# Side-chain requirements of a minibinder against ribonuclease VapC

This site on ribonuclease VapC from Planctomycetota poses a problem of mixed chemistry. Its helices and loops expose leucines among acidic and other polar side chains, so a binder has to cover hydrocarbon surface without stranding the neighbouring charges away from water. The starting point is a helical minibinder of 87 residues. All structures and outcomes described here are computed, and none rests on a measured affinity.

Target sequence: MIVVDAGVALKWLLPEDGAEAARDLLAGGNPLLMPSVAGVEVPGAVLRKLRAGLLDEAEAKQCIALWDDLLRENVRVVSVEELLDSAVRIAISCSHPLIDCLYVAAAAKLGAPLVTADAELQGRCKRAHKRIVLLGAAVPH

Starting binder: HMSKMMRKLERWSQTAEPGEAARQFRRELEEIEKILPPEDEEKFEEADEKLDELTEMVKAYRNEETDDFDAVKDKVDEVRDDLRALQ

Substitutions always refer to the binder. Each variant is built on, and compared with, the current lead, which is the best design up to that point. Both chains begin with a Trp12 and an Arg23, so the owner of each residue matters.

## Helices 1 and 2 against the target surface

The Met5His + Arg23Gln + Asn63Leu variant is set against the starting design, and its predicted binding is far inferior. In the lead, binder Met5 lies against target Leu66, Asp69, Leu70 and Asn74. Binder Arg23 pairs with target Glu59 and hydrogen-bonds to the target's Leu54 backbone, while binder Asn63 hydrogen-bonds to target Gln62. The variant has no reliable docked model, and the loss of hydrocarbon, charge or hydrogen bonding could each be responsible.

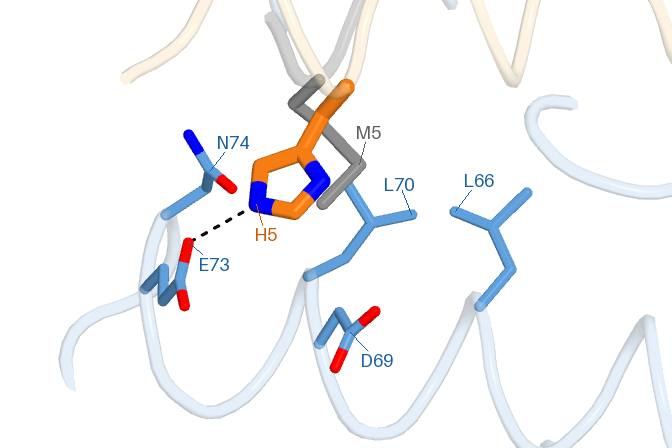
Met5His near target Leu66, Asp69 and Leu70, with the old side chain gray, the new one orange and target residues blue. Here and below, any dashes link polar atoms that lie close in one sampled model; the description keeps to bonds found in a majority of the models.

In terms of binding the target, Met2Ala + Lys8Asp + Arg62Leu presumably makes the binder far inferior to the current lead. Binder Met2 covers target Leu26 and Asn74, and binder Lys8 and Arg62 form salt bridges with target Asp69 and Glu59, respectively. No dependable complex emerges, plausibly because two positive charges are removed from an acidic surface and one is replaced by a negative charge.

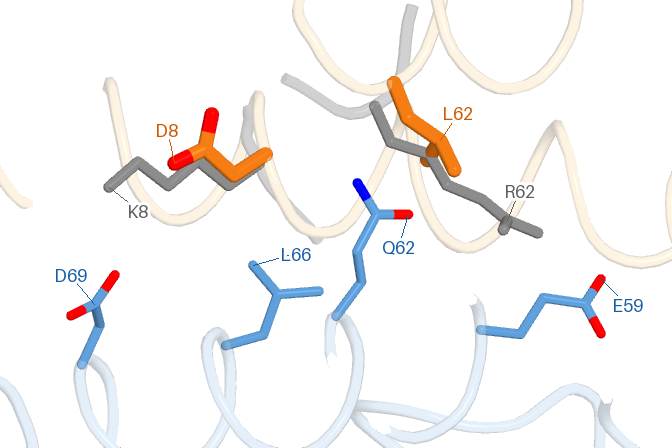
Arg62Leu and Lys8Asp with target Glu59, Gln62, Leu66 and Asp69.

The Met5Leu + Trp12Leu + Arg23Trp variant has been compared with the current lead, and its computed binding is much worse. Binder Trp12 normally spans target Glu59, Gln62, Cys63 and Leu66. All three replacements are hydrophobic, yet the placement becomes uncertain. Branched leucines may fit differently, and tryptophan cannot reproduce the salt bridge of binder Arg23.

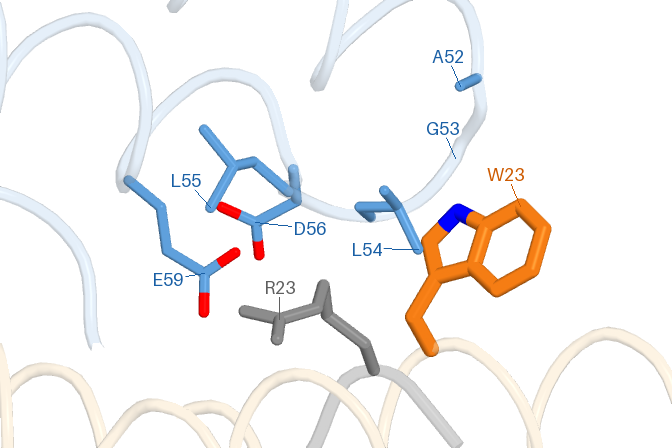
Arg23Trp beside target Leu54, Leu55, Asp56 and Glu59.

Met2Ile + Met5Leu + Leu9Arg is predicted to bind far less well than the current lead. Binder Leu9 rests on target Trp12, Leu66 and Leu70, where a charged side chain would probably be costly to bury. The variant cannot be placed with confidence, and the two milder methionine replacements may also contribute.

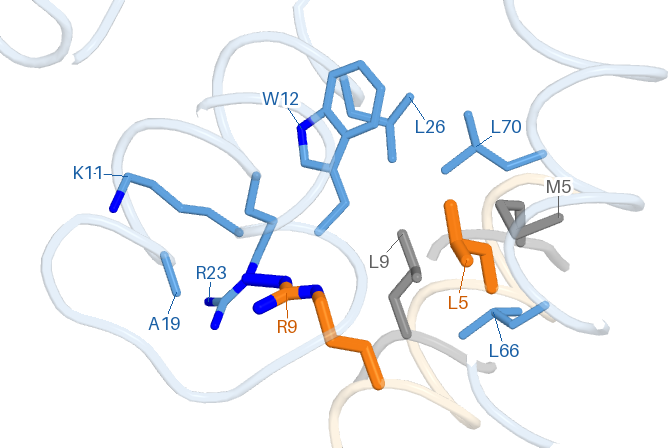
Leu9Arg and Met5Leu among target Trp12, Leu26, Leu66 and Leu70.

Lys8Leu + Trp12Ser + Arg23Ser presumably leaves binding far weaker than in the current lead. The substitutions remove the charges that pair with target Asp69 and Glu59, and exchange the large ring over target Cys63 and Leu66 for a small hydroxyl group. The modelling finds no convincing arrangement, consistent with losing both packing and charge complementarity.

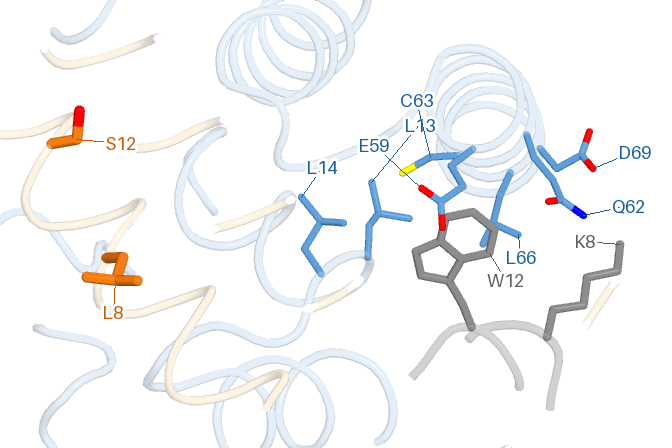
Trp12Ser and Lys8Leu, overlaid on the earlier pose, with target Glu59, Cys63, Leu66 and Asp69.

## Positions outside the contact surface

The Pro18Val + Asp70Glu + Lys75Phe variant is judged better in predicted binding and becomes the current lead. Binder position 18 belongs to helix 1, and positions 70 and 75 to helix 3. None contacts the target consistently before or after substitution, and binder Arg62 even loses its packing against target Gln62. The contacts therefore do not explain the gain, which might arise within the binder's own fold. All three substitutions are carried forward.

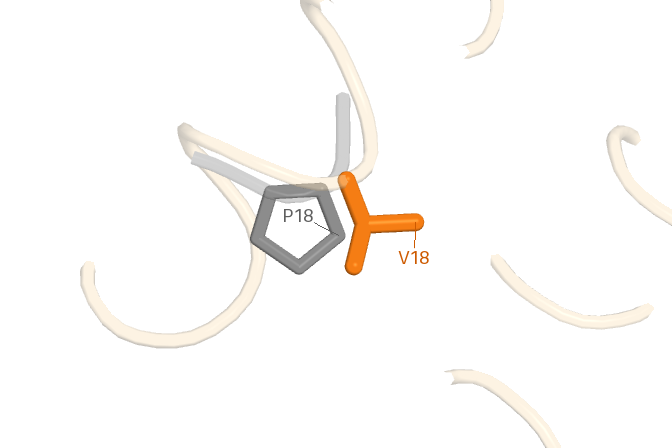
Pro18Val, with no target residue near enough to be drawn.

## The target-facing side of helix 1

The Lys8Tyr + Gly19Ala variant is set against this new lead, and its modelled binding is far inferior. Binder Lys8 here lies along target Leu66, and binder Gly19 only grazes target Glu59. No trustworthy complex results. An aromatic ring may suit the acidic surroundings less well than lysine, or the added methyl group at position 19 may crowd a close approach.

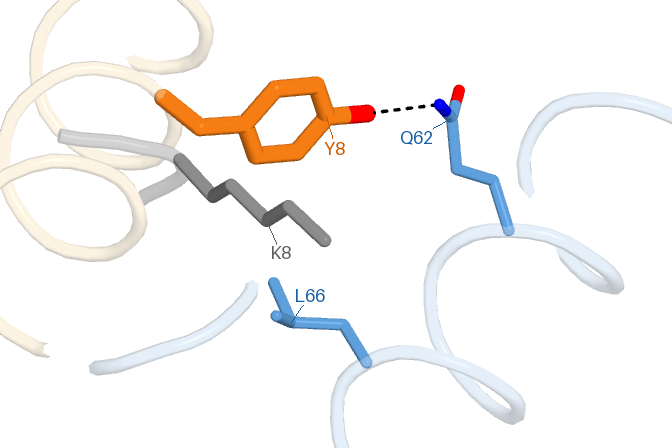
Lys8Tyr next to target Gln62 and Leu66.

Met2Ala + Met5Arg + Asn63Asp is expected to make the binder much poorer than the current lead. It shortens the binder side chain over target Leu26, puts a charge where methionine covers target Leu66 and Leu70, and adds an acid at a marginal contact with target Gln62. Docking is unresolved, with reduced nonpolar coverage one possible cause.

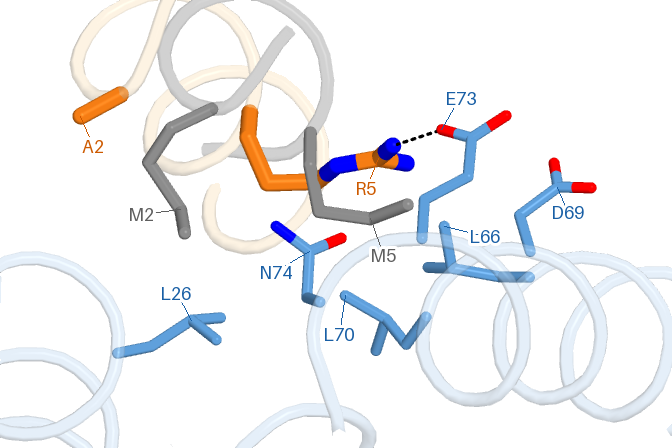
Met5Arg and Met2Ala near target Leu26, Leu66, Asp69 and Leu70.

The Leu9Pro + Trp12Arg variant is judged far worse in computed binding. Besides touching target Trp12 and Leu66, binder Leu9 hydrogen-bonds through its backbone to target Arg23. Proline tends to distort a helix, and arginine at position 12 brings a charge toward target Cys63 and Leu66. Either could account for the absence of a credible bound model.

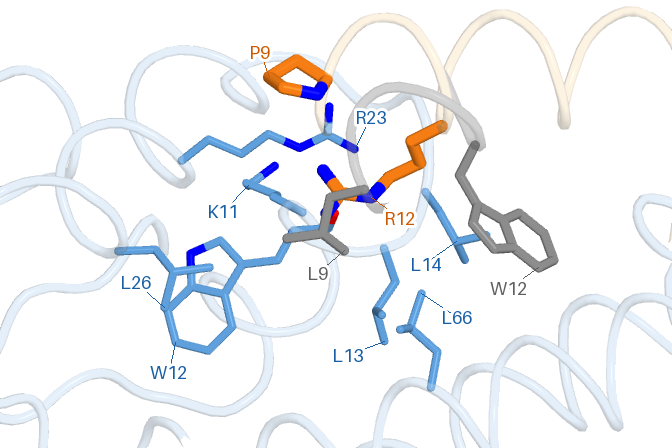
Trp12Arg and Leu9Pro, overlaid on the earlier pose, with target Trp12, Leu13, Arg23 and Leu66.

Leu9Trp + Arg27Trp gives predicted binding far below that of the current lead, and no well-defined complex. Binder Arg27 merely brushes target Gly53, whereas binder Leu9 sits against target Trp12 and Leu66. An indole that is too large for this space is the likelier explanation, although the pair does not isolate it.

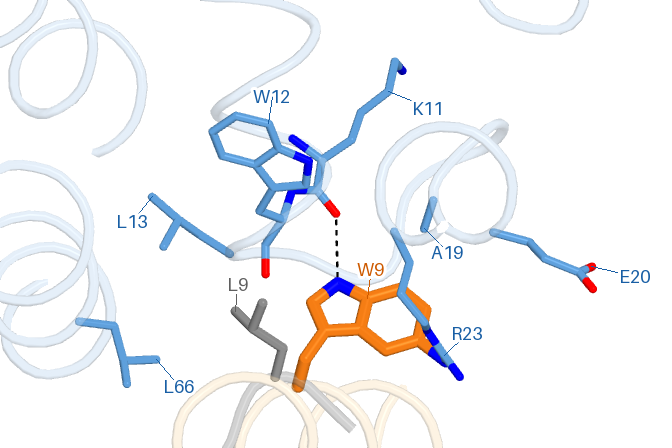
Leu9Trp among target Trp12, Leu13, Arg23 and Leu66.

Leu9Trp + Ser13Asn + Lys59His presumably makes the binder far inferior to the current lead. Binder Ser13 hydrogen-bonds to target Arg23, and binder Lys59 in helix 2 meets target Gln62 through packing and a backbone hydrogen bond. The new contacts cannot be assigned reliably. A second poor result with tryptophan at position 9 supports a size limit there without proving one.

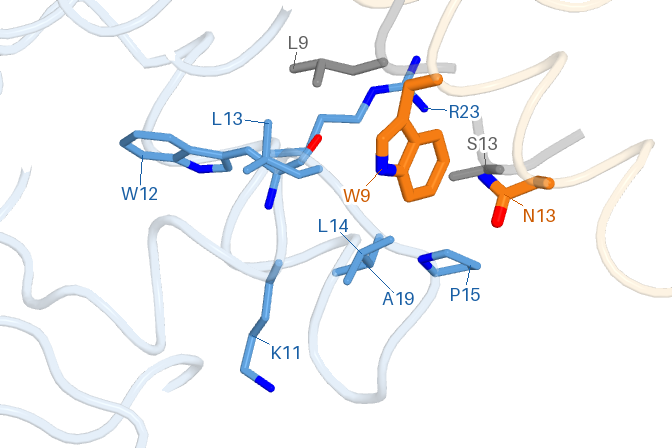
Leu9Trp and Ser13Asn with target Trp12, Leu13, Leu14 and Arg23.

## Around binder position 12

The Trp12Met + Asp40Leu variant is judged far better in predicted binding and becomes the current lead, with both substitutions retained. Binder Met12 meets the same target residues as the tryptophan: Glu59, Gln62, Cys63 and Leu66. New contacts appear nearby, joining binder Ser13 to target Leu14, binder Thr15 to target Glu59, and binder Glu17 to target Pro15. The slimmer, flexible side chain may let helix 1 settle more closely. Binder position 40, in helix 2, stays clear of the target, but an indirect contribution cannot be excluded.

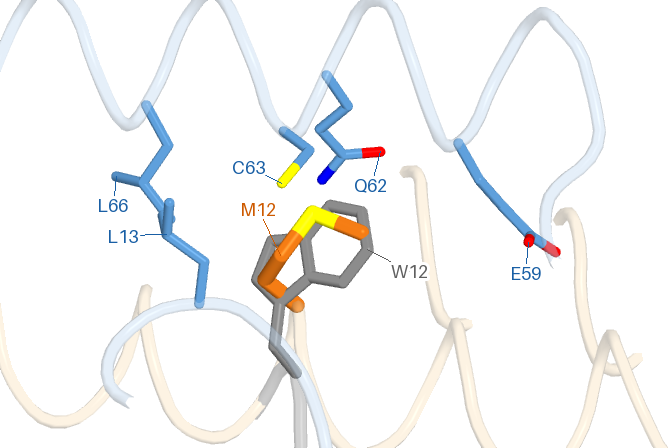
Trp12Met with target Leu13, Glu59, Gln62, Cys63 and Leu66.

The Met5Lys + Met12Ala variant is set against this lead, and its modelled binding is inferior. Binder Lys5 gains a salt bridge to target Glu73 and a hydrogen bond to target Asn74, but gives up target Leu66 and Asp69. Binder Ala12 reaches only target Gln62. Binder Leu9 also loses its contacts with target Trp12, Leu13 and Arg23. The new polar interactions apparently do not repay the lost packing.

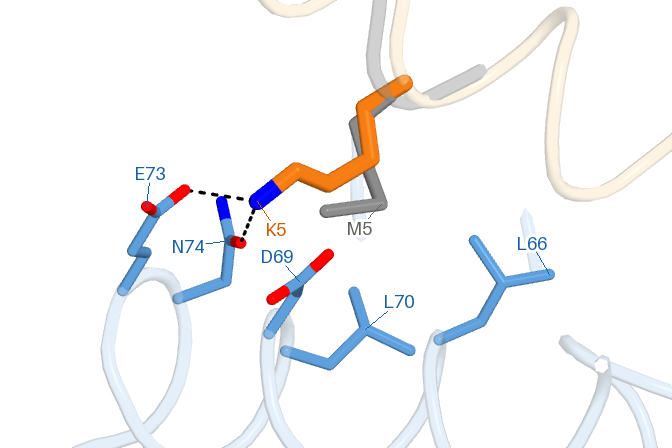
Met5Lys with target Leu66, Leu70, Glu73 and Asn74.

Leu9Tyr + Ser13Asp + Arg23Glu presumably makes binding far weaker, and the variant has no dependable orientation on the target. In the lead, binder Leu9 fits among target Trp12, Leu13, Leu66 and Leu70, and binder Ser13 shares a backbone hydrogen bond with target Leu13. Binder Arg23 pairs with both target Asp56 and Glu59. Reversing that charge should be repulsive, and tyrosine may overfill position 9.

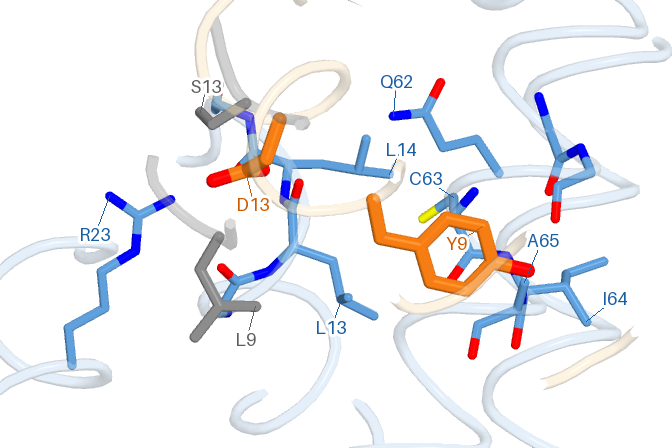
Leu9Tyr and Ser13Asp, overlaid on the earlier pose, with target Trp12, Leu13, Leu14 and Arg23.

The Glu10Leu + Met12Ala + Ala47Leu variant is judged worse in computed binding. Binder position 10 remains at the fringe of target Arg23, and position 47 remains off the interface. Alanine at position 12 again keeps only target Gln62. Binder Met5 loses target Leu66, and binder Leu9 loses target Leu13 and its hydrogen bond to target Arg23. The recurring pattern suggests that Met12 helps seat its neighbours.

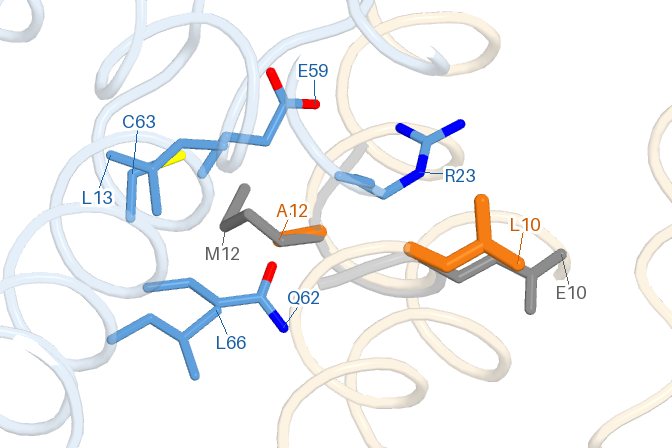
Met12Ala and Glu10Leu with target Arg23, Gln62, Cys63 and Leu66.

## The borders at target Arg23 and Gly53

The Met6Leu + Glu10Asp + Arg27Ala variant is essentially indistinguishable from the current lead in predicted binding, and is not adopted. Binder Leu6 only skims target Arg23, Leu26 and Ala27, which methionine covers. Meanwhile, binder Asp10 forms a salt bridge with target Arg23, and binder Leu9 gains packing on that residue. These effects may cancel. Losing the faint contact between binder Arg27 and target Gly53 appears to cost little.

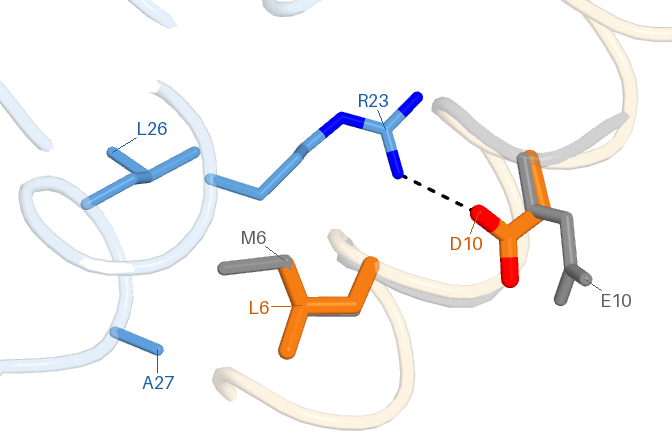
Met6Leu and Glu10Asp facing target Arg23, Leu26 and Ala27.

Met6Leu + Glu10Met + Thr15Arg presumably makes the binder inferior to the current lead. Binder Leu6 retains target Leu26 and Ala27, while binder Met10 takes over the packing on target Arg23 without offering an opposite charge. Binder Arg15 hydrogen-bonds to target Gln62 in place of the threonine's contact with target Glu59. Binder Met2 gains target Asn74, but binder Leu9 loses its hydrogen bond and binder Arg62 its packing on target Gln62. The new contacts may thus displace more useful ones.

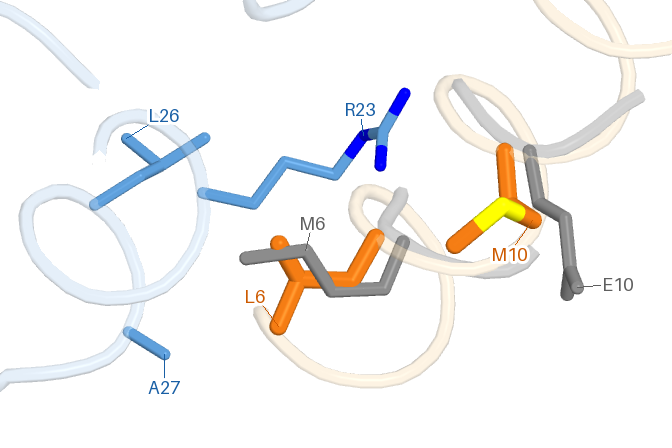
Met6Leu and Glu10Met facing target Arg23, Leu26 and Ala27.

The Arg23Ala + Arg27Gln variant is judged far worse in predicted binding. Binder Ala23 scarcely reaches target Gly53, forfeiting the salt bridges to target Asp56 and Glu59, the packing on target Leu55 and the hydrogen bond to the target's Leu54 backbone. Binder Gln27 makes no lasting contact, and a new salt bridge from binder Arg62 to target Asp56 does not compensate. Since an earlier variant tolerates losing Arg27, position 23 is the probable cause.

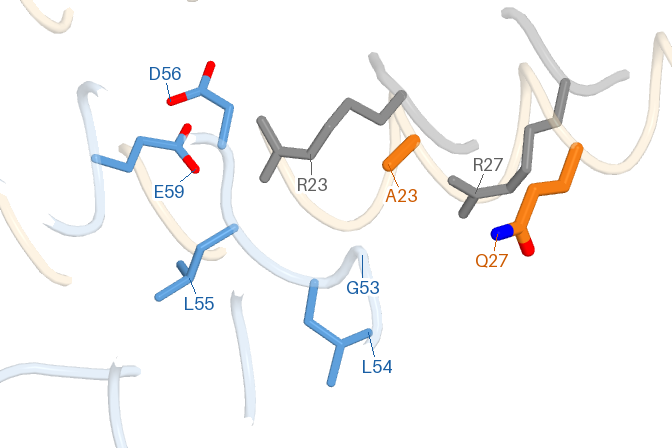
Arg23Ala and Arg27Gln beside target Gly53, Leu54, Asp56 and Glu59.

## The interface as a whole

The best design carries Trp12Met + Pro18Val + Asp40Leu + Asp70Glu + Lys75Phe. Its interface is modelled with confidence, and its predicted binding is far better than that of the starting design.

Final binder: HMSKMMRKLERMSQTAEVGEAARQFRRELEEIEKILPPELEEKFEEADEKLDELTEMVKAYRNEETDDFEAVKDFVDEVRDDLRALQ

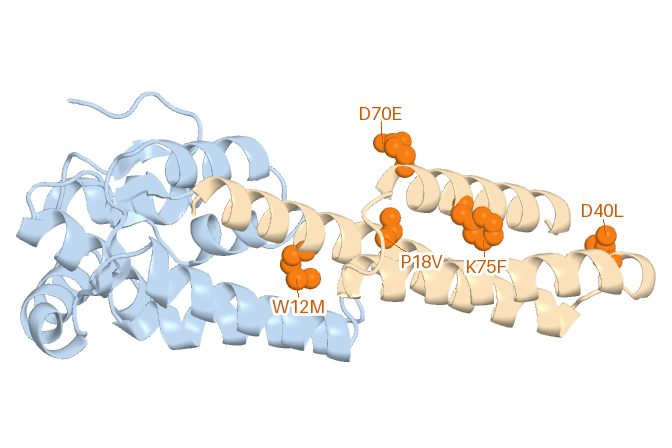
The final complex, with the target pale blue, the binder pale orange and side chains that differ from the start as orange spheres.

The predictions favor a binder whose first helix presents medium-sized nonpolar side chains. Methionines at binder positions 2, 5 and 6 cover target Leu26, Ala27, Leu66 and Leu70, and leucine at position 9 fits against target Trp12 and Leu13. At binder position 12, methionine appears long enough to reach target Cys63 and Leu66 without the bulk of tryptophan.

At the acidic loop, they favor arginine at binder position 23, which engages target Asp56, Glu59 and the Leu54 backbone together. Binder Lys8 along target Leu66, Ser13 beside target Leu13 and Leu14, and Arg62 at target Gln62 provide supporting contacts.

Because every variant combines substitutions, individual assignments remain inferences. On that basis, the changes to avoid are charged residues at binder position 5, aromatic rings, arginine or proline at position 9, very short side chains at position 12, and any loss of the arginine at position 23.